Mutating a minibinder against a DUF6908 domain-containing protein

The target was a DUF6908 domain-containing protein from Halobacteria, or possibly one domain of it.

Target sequence: MKLEAVQQILEEEGTSIEEMEVNESYSYDGGEAFNDLSIEKVYDNVLSVEQHYTQRMDRMSDPEVRFDVSDPDNWMPIEYRQDPGLYRRDEEDGLEMDDFLKTWDKNLQNQFPAEEVTGGDER

Starting binder sequence: NEEKLSDDERFMKYYIINGIVRRAVEESGGDLDSILEKVAEDVKKSPELFDDAVEYIAAMEEHDSGVEFSPEEREKLKDEIYEKLKKLVNQ

Co-folded model of the target and the binder:
Amino acid sequence: MKLEAVQQILEEEGTSIEEMEVNESYSYDGGEAFNDLSIEKVYDNVLSVEQHYTQRMDRMSDPEVRFDVSDPDNWMPIEYRQDPGLYRRDEEDGLEMDDFLKTWDKNLQNQFPAEEVTGGDER
Amino acid sequence: NEEKLSDDERFMKYYIINGIVRRAVEESGGDLDSILEKVAEDVKKSPELFDDAVEYIAAMEEHDSGVEFSPEEREKLKDEIYEKLKKLVNQ
């Protein structure tokens, strides 16, 4: 399992999970209709994918999922955050979230089509 | 039965309820009664979301207040939200 929406965005940016440096990030504005999207390599084998909004000047995760991407073709979700106050973590066995991830990926592809979001922001 | 939900089903439920509540907050300007009216429309269609809606709205209200509530304040707020939402859903 992997998020195809994110894979396609990275390909359009001319990069890959393996090529990203630690702390390298890509951010995309969701406009009025959607939460903003952030993609960040937080550690050598950990990719963060987050949708977020602002409440009281705070960035709120809705959600953030961190993946172990040691296998770039099979991402293991290890951390989940839904602000305010919902958090789950399992670095050993991973979180059981395949159906959620399929749904989220479909929504991300609709909200952030790779060729639309990358082509406009490179200026 | 809610106690038989897989973790995957729980994540889906949280994703759905967060979307519903946040949309209601944005459309209402943050007024609790207006939020509850909008959320009630969706909970009527999906009654299994009721308890999570109460929990999430209470958490959003506490965060929006800028202060951390005592356990008694949290319970009082949840009870208020529960009773208001129940009344709206049963209309």

All structures and binding effects described here were predicted by computation, and none was measured.

The first mutant combined F11W and Y15F in the binder's helix 1. F11 had rested against target Y80, R88, L95, M97 and F100, while Y15 touched target P63, F100 and W104 and hydrogen-bonded to N107. Predicted binding went down. No reliable pose emerged, so neither mutation could be blamed alone.

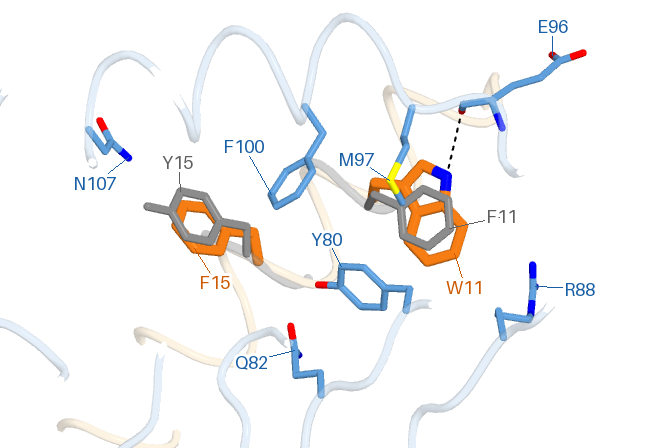
F11W and Y15F, with old side chains in gray, new ones in orange, and target residues including Y80, F100 and N107 in blue. Throughout, dashed lines are the polar contacts of just the one model drawn; the text counts only contacts that most of the models share.

D8N, F11N and Y14T came next. Binder D8 had hydrogen-bonded to the backbone of target E96, D99 and F100, F11 occupied its largely hydrophobic patch, and Y14 touched target L86. Binding was predicted to weaken relative to the starting design. The pose was uncertain, though a polar residue probably suited F11's site poorly.

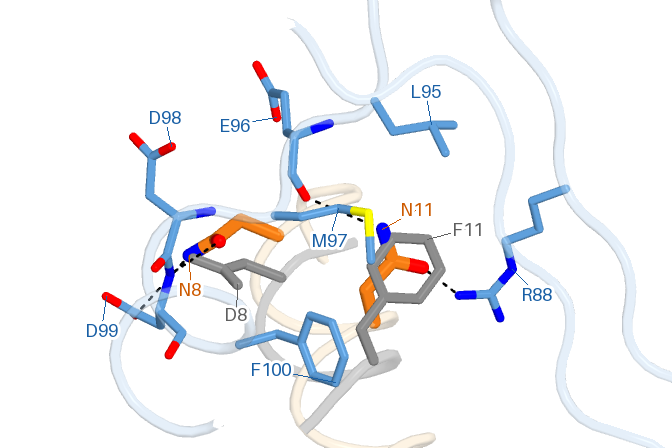
D8N and F11N near target R88, E96, M97, D99 and F100.

N18S was paired with H63Y in helix 3. Binder N18 had contacted target D62 and hydrogen-bonded to Q82, while H63 lay against target Q55 and M60 and hydrogen-bonded to D58. With both mutations, binding was likely to be better, and this became the running best. S18 hydrogen-bonded to target D62 and Q82. Y63 kept the histidine's contacts, reached target P84 and hydrogen-bonded to the Q55 backbone. The longer aromatic side chain plausibly filled the site better, although S18 may have contributed.

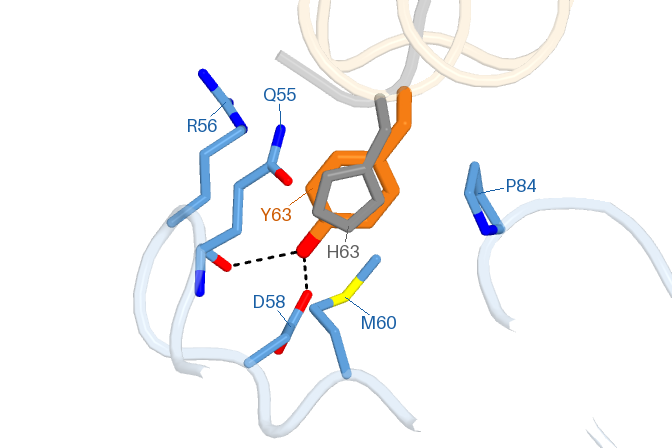
H63Y among target Q55, R56, D58, M60 and P84.

R10Y and F11W replaced a binder arginine that touched target L86 near the like-charged R88, and the phenylalanine beside target Y80 and F100. This mutant was expected to lose affinity. It could not be placed with confidence, as with the earlier F11W mutant, hinting that tryptophan was too bulky.

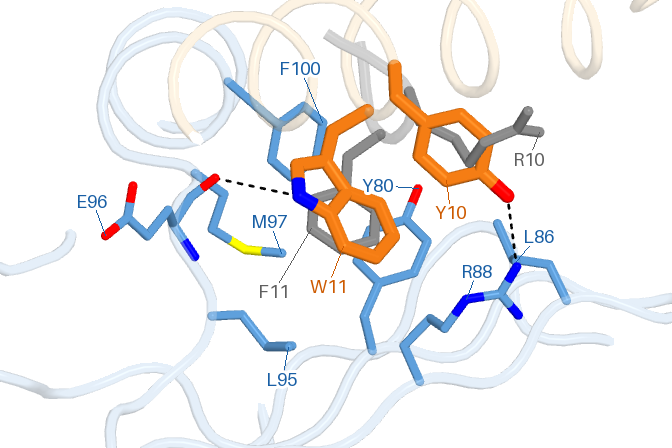
R10Y and F11W beside target Y80, L86, R88 and F100.

F11M, Y56L and G66R altered the same phenylalanine, a binder tyrosine resting on target P84, and a loop glycine without lasting target contact. The computed effect on binding was downward. Losing aromatic packing may have mattered, but there was no dependable pose to show it.

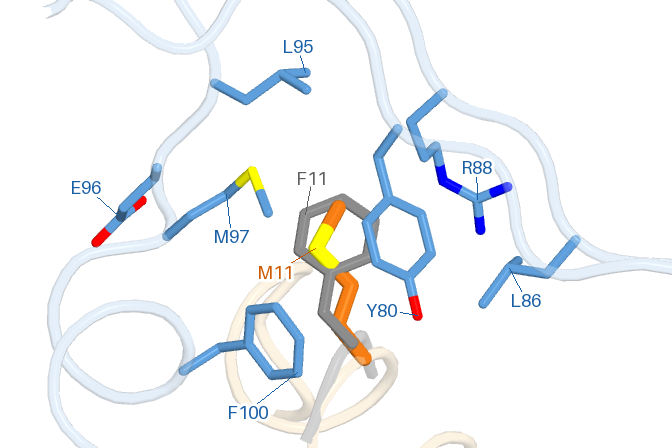
F11M with target Y80, R88, L95, M97 and F100.

E2L changed a binder loop residue that had no persistent contact with the target. Predicted binding was about level with the running best, and the mutant was set aside. The leucine did not engage the target either.

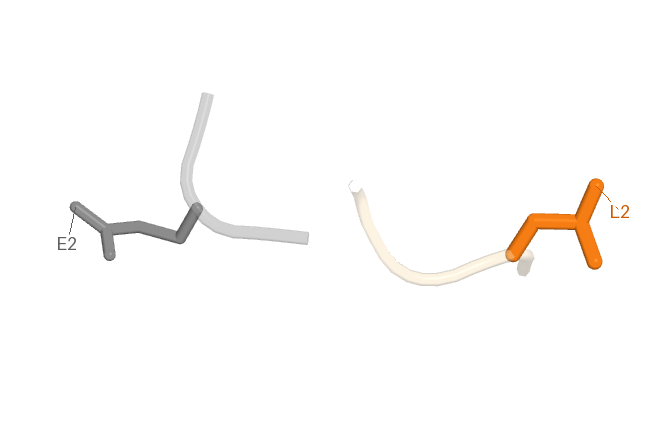
E2L, with the old binder overlaid on the new pose and no target residue close enough to draw.

E2L returned with Y14H and I57L. Of these binder positions, only Y14 had steadily touched the target, at Q82 and L86. With all three mutations, binding was likely to improve, and they were carried forward. H14 stayed against L86 and hydrogen-bonded to Q82, while binder S18 lost its bond to Q82. L2 and L57 remained off the interface. Histidine may have suited the glutamine better, but it was never tested alone.

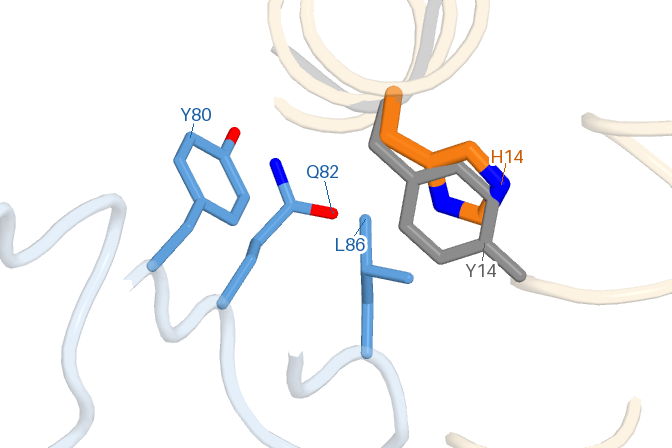
Y14H next to target Y80, Q82 and L86.

D8E lengthened the binder aspartate lying against target E96, M97 and D99. The mutant was expected to roughly keep the affinity of the running best and was not adopted. E8 lost the backbone-to-backbone bond with target E96 but bonded to the backbone of D98 as well as D99 and F100. Either acid could apparently cap the start of that target helix.

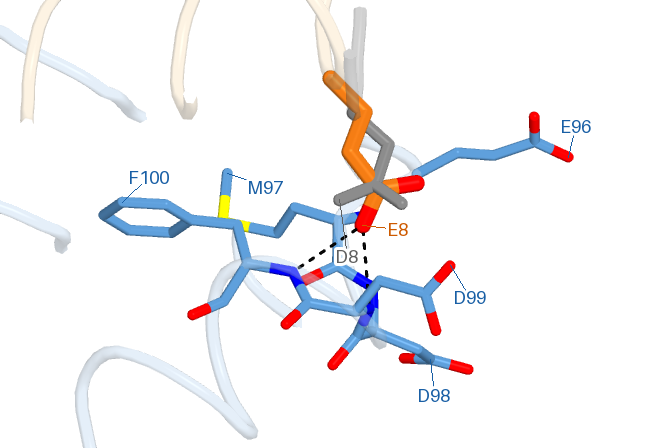
D8E alongside target E96 through F100.

Y63S removed the binder ring that lay against target Q55, R56, D58, M60 and P84 and hydrogen-bonded to D58 and the Q55 backbone. Predicted binding fell sharply. Serine scarcely reached the site, and binder M60 also lost contact with target P84. This single mutation suggested that the site needed a large side chain.

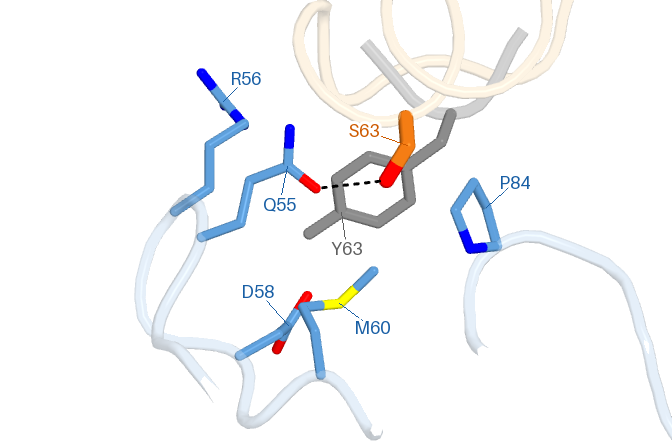
Y63S facing target Q55, R56, D58, M60 and P84.

D8N and Y63H changed the binder aspartate near target D99 and the tyrosine spanning target Q55 and P84. Binding was computed to be far weaker than in the running best. N8 kept the backbone bonds and removed a like-charge pairing, whereas H63 held only target D58 and M60. The smaller ring seemed the likelier cause, though a cost from D8N could not be excluded.

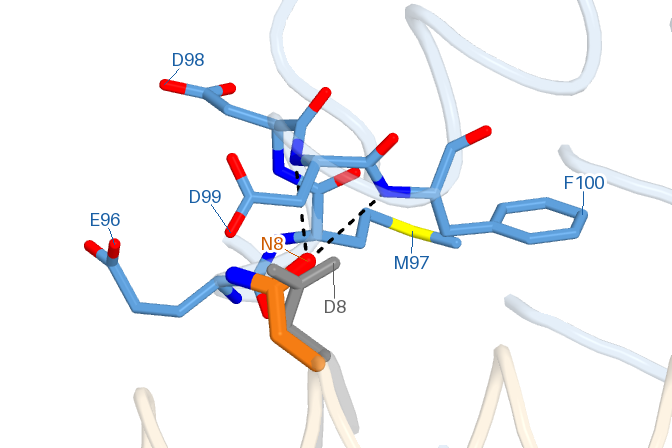
D8N beside target E96 through F100.

D52S replaced an aspartate in binder helix 3 that made no steady target contact. With this mutation, binding was likely to be far better, and it joined the running best. S52 also stayed off the interface. Elsewhere, binder Y15 gained a backbone hydrogen bond with target Q82, binder R22 a salt bridge with target D62, and binder A59 contact with target P84. Other contacts lapsed, including a bond from binder H14 to Q82. These shifts did not clearly explain so large a gain, which may have come from reduced negative charge on a binder facing an acidic target.

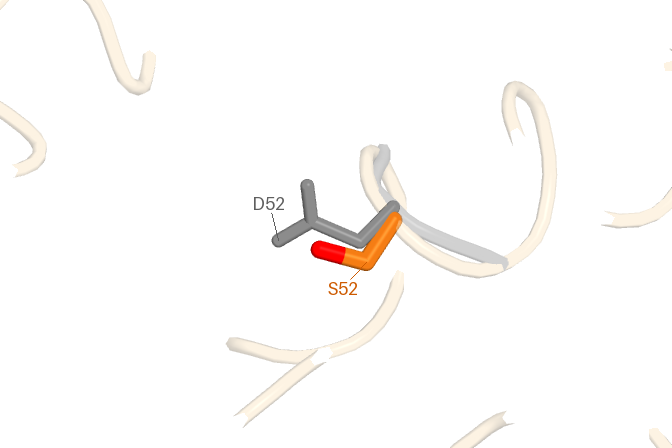
D52S, with no target residue near enough to draw.

Y63F and D64R were made together. Binder Y63 had hydrogen-bonded to target Q55 and D58, while D64 bonded to target Q55 and formed a salt bridge with R56. The mutant was predicted to lose affinity. F63 kept much of the packing without the hydrogen bonds, and R64 only grazed Q55 and R56. Both the missing hydroxyl and the reversed charge could have hurt.

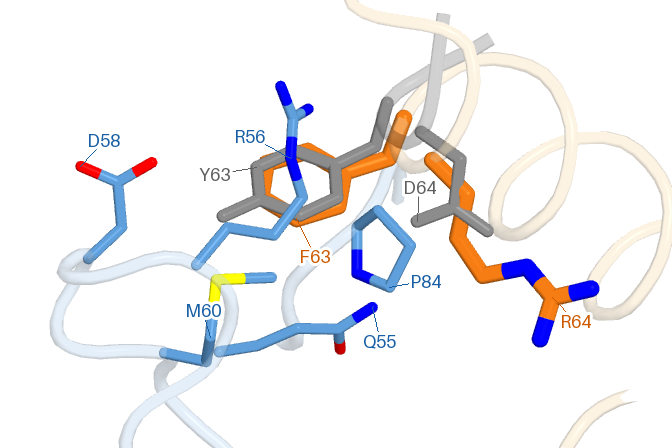
Y63F and D64R near target Q55, R56, D58, M60 and P84.

E75Q neutralized a glutamate in binder helix 4, off the interface. Predicted binding hardly moved, and the running best stood. Q75 found no target partner either, so removing a negative charge was apparently not sufficient everywhere.

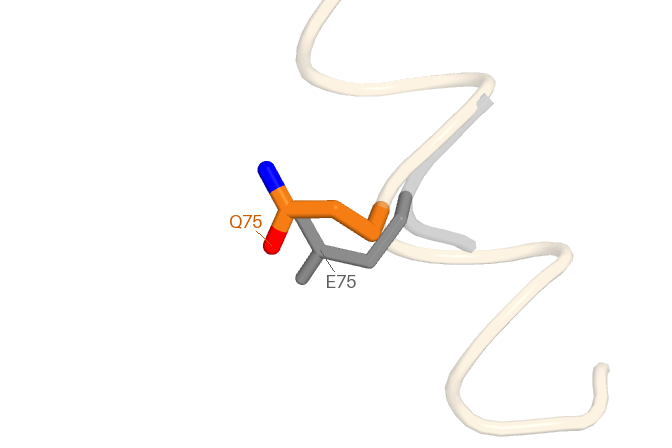
E75Q, with no target residue within drawing range.

Y15M and D64E changed the binder tyrosine contacting target P63, Q82, F100, W104 and N107, and the aspartate paired with target R56. Modelled binding weakened relative to the running best. E64 preserved the aspartate's interactions, but M15 touched only F100, making the lost tyrosine the more probable cause.

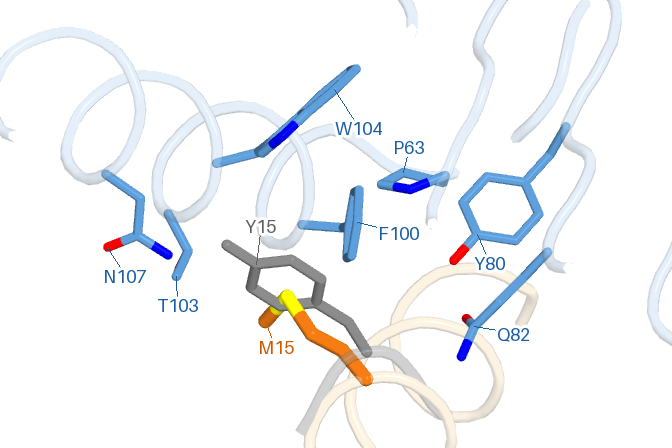
Y15M among target P63, Q82, F100, W104 and N107.

M12I, Y15S and D64E altered those same positions plus binder M12, which had leaned on target D99, F100 and T103. With these mutations, binding was likely to be poorer. I12 lost T103, S15 made only glancing contact with target Q82 and F100, and E64 kept the salt bridge. The shorter side chains probably left the target helix underpacked.

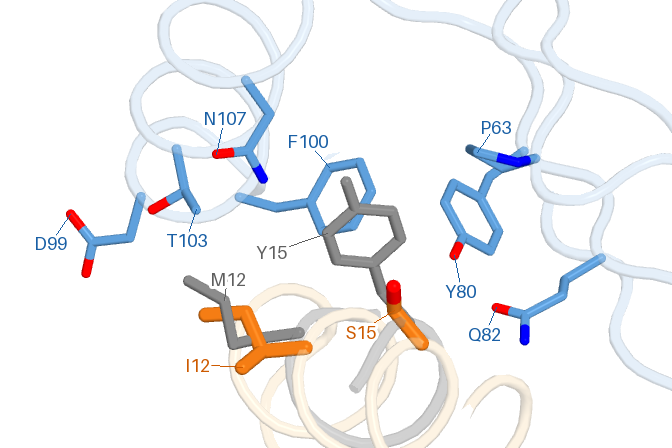
M12I and Y15S near target Q82, D99, F100, T103 and N107.

Y15E alone replaced the binder ring lodged against target P63, F100 and W104. This mutant was expected to lose a great deal of affinity. E15 touched target Q82 and F100 but sat near the acidic D62, which lost its hydrogen bond with binder S18. Charge repulsion probably compounded the loss of aromatic packing.

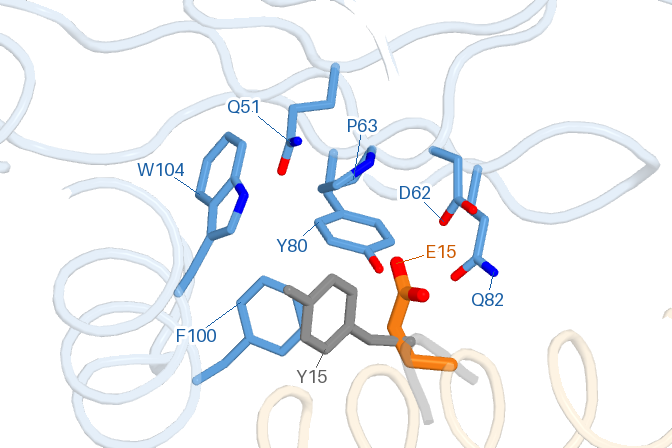
Y15E with target D62, P63, Q82, F100 and W104.

F11Y was combined with R22K. Binder F11 had sat among target Y80, R88, L95, M97 and F100, while R22 touched target Y53, hydrogen-bonded to N35 and paired with D62. Computed binding dropped steeply. K22 kept the arginine's contacts, but Y11 lost L95 and a backbone hydrogen bond with Y80, and binder D7 lost its salt bridge to target R88. The added hydroxyl may have disturbed the seating of helix 1, although R22K could have shared the blame.

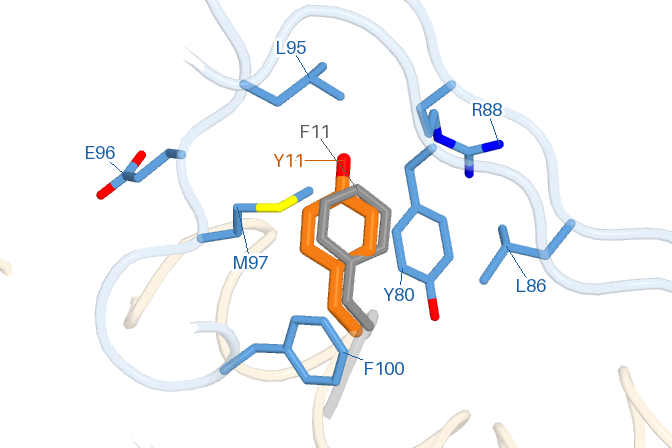
F11Y among target Y80, R88, L95, M97 and F100.

F11A took the binder's ring out of that same patch. Binding was predicted to be weaker than in the running best. Alanine still touched target Y80 and F100 but missed R88, L95 and M97, presumably leaving hydrophobic space unfilled.

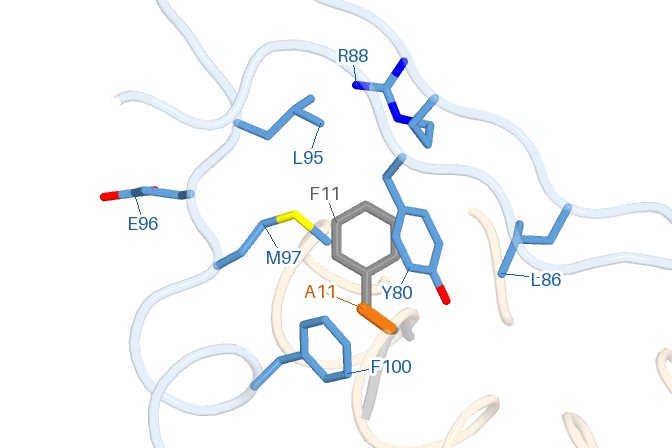
F11A opposite target Y80, R88, L95, M97 and F100.

Y15H and D64W replaced the binder tyrosine reaching target W104 and N107 and the aspartate bonded to target Q55 and R56. With both mutations, binding was likely to be far poorer. H15 hydrogen-bonded to target D62 but lost P63, W104 and N107, and W64 lay against Q55 and R56 without the polar bonds. Either loss could have contributed.

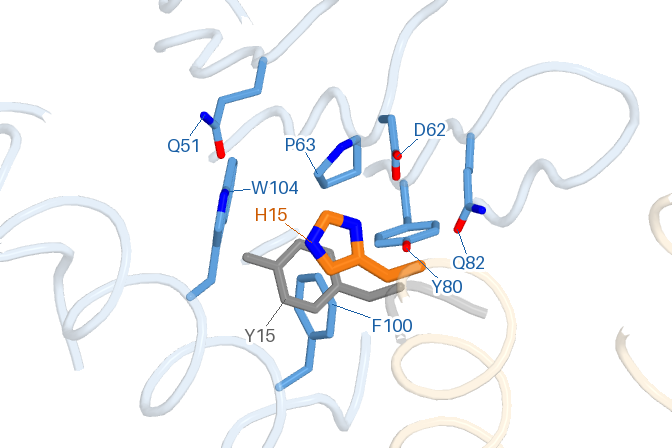
Y15H beside target D62, P63, Q82, F100 and W104.

The best design overall carried E2L, Y14H, N18S, D52S, I57L and H63Y. Its interface was modelled with confidence, and it was predicted to bind far better than the start.

Final binder sequence: NLEKLSDDERFMKHYIISGIVRRAVEESGGDLDSILEKVAEDVKKSPELFDSAVEYLAAMEEYDSGVEFSPEEREKLKDEIYEKLKKLVNQ

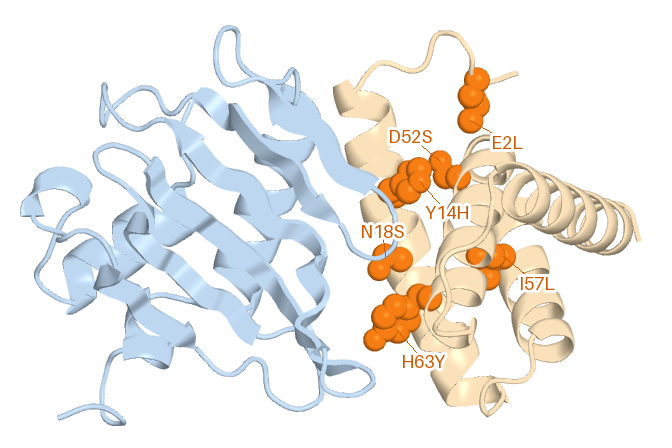
The final complex, with the target in pale blue, the binder in pale orange, and side chains that differ from the start as orange spheres.

The predictions favored a binder anchored by aromatic side chains: phenylalanine at 11 against target Y80, L95, M97 and F100, tyrosine at 15 reaching target W104 and N107, and tyrosine at 63 spanning target Q55, D58, M60 and P84. Around these, the better designs had an acid at 8 for the target backbone near D99, methionine at 12 against target F100 and T103, and an acid at 64 for target R56. Binder H14, S18 and R22 supplied polar partners for target Q82 and D62, though none was tested alone. Serine was strongly preferred to aspartate at 52, despite lying off the interface. The predictions argued against shrinking any aromatic anchor or placing an acid at 15 and, from combined mutants only, against enlarging F11 or giving up the acid at 64.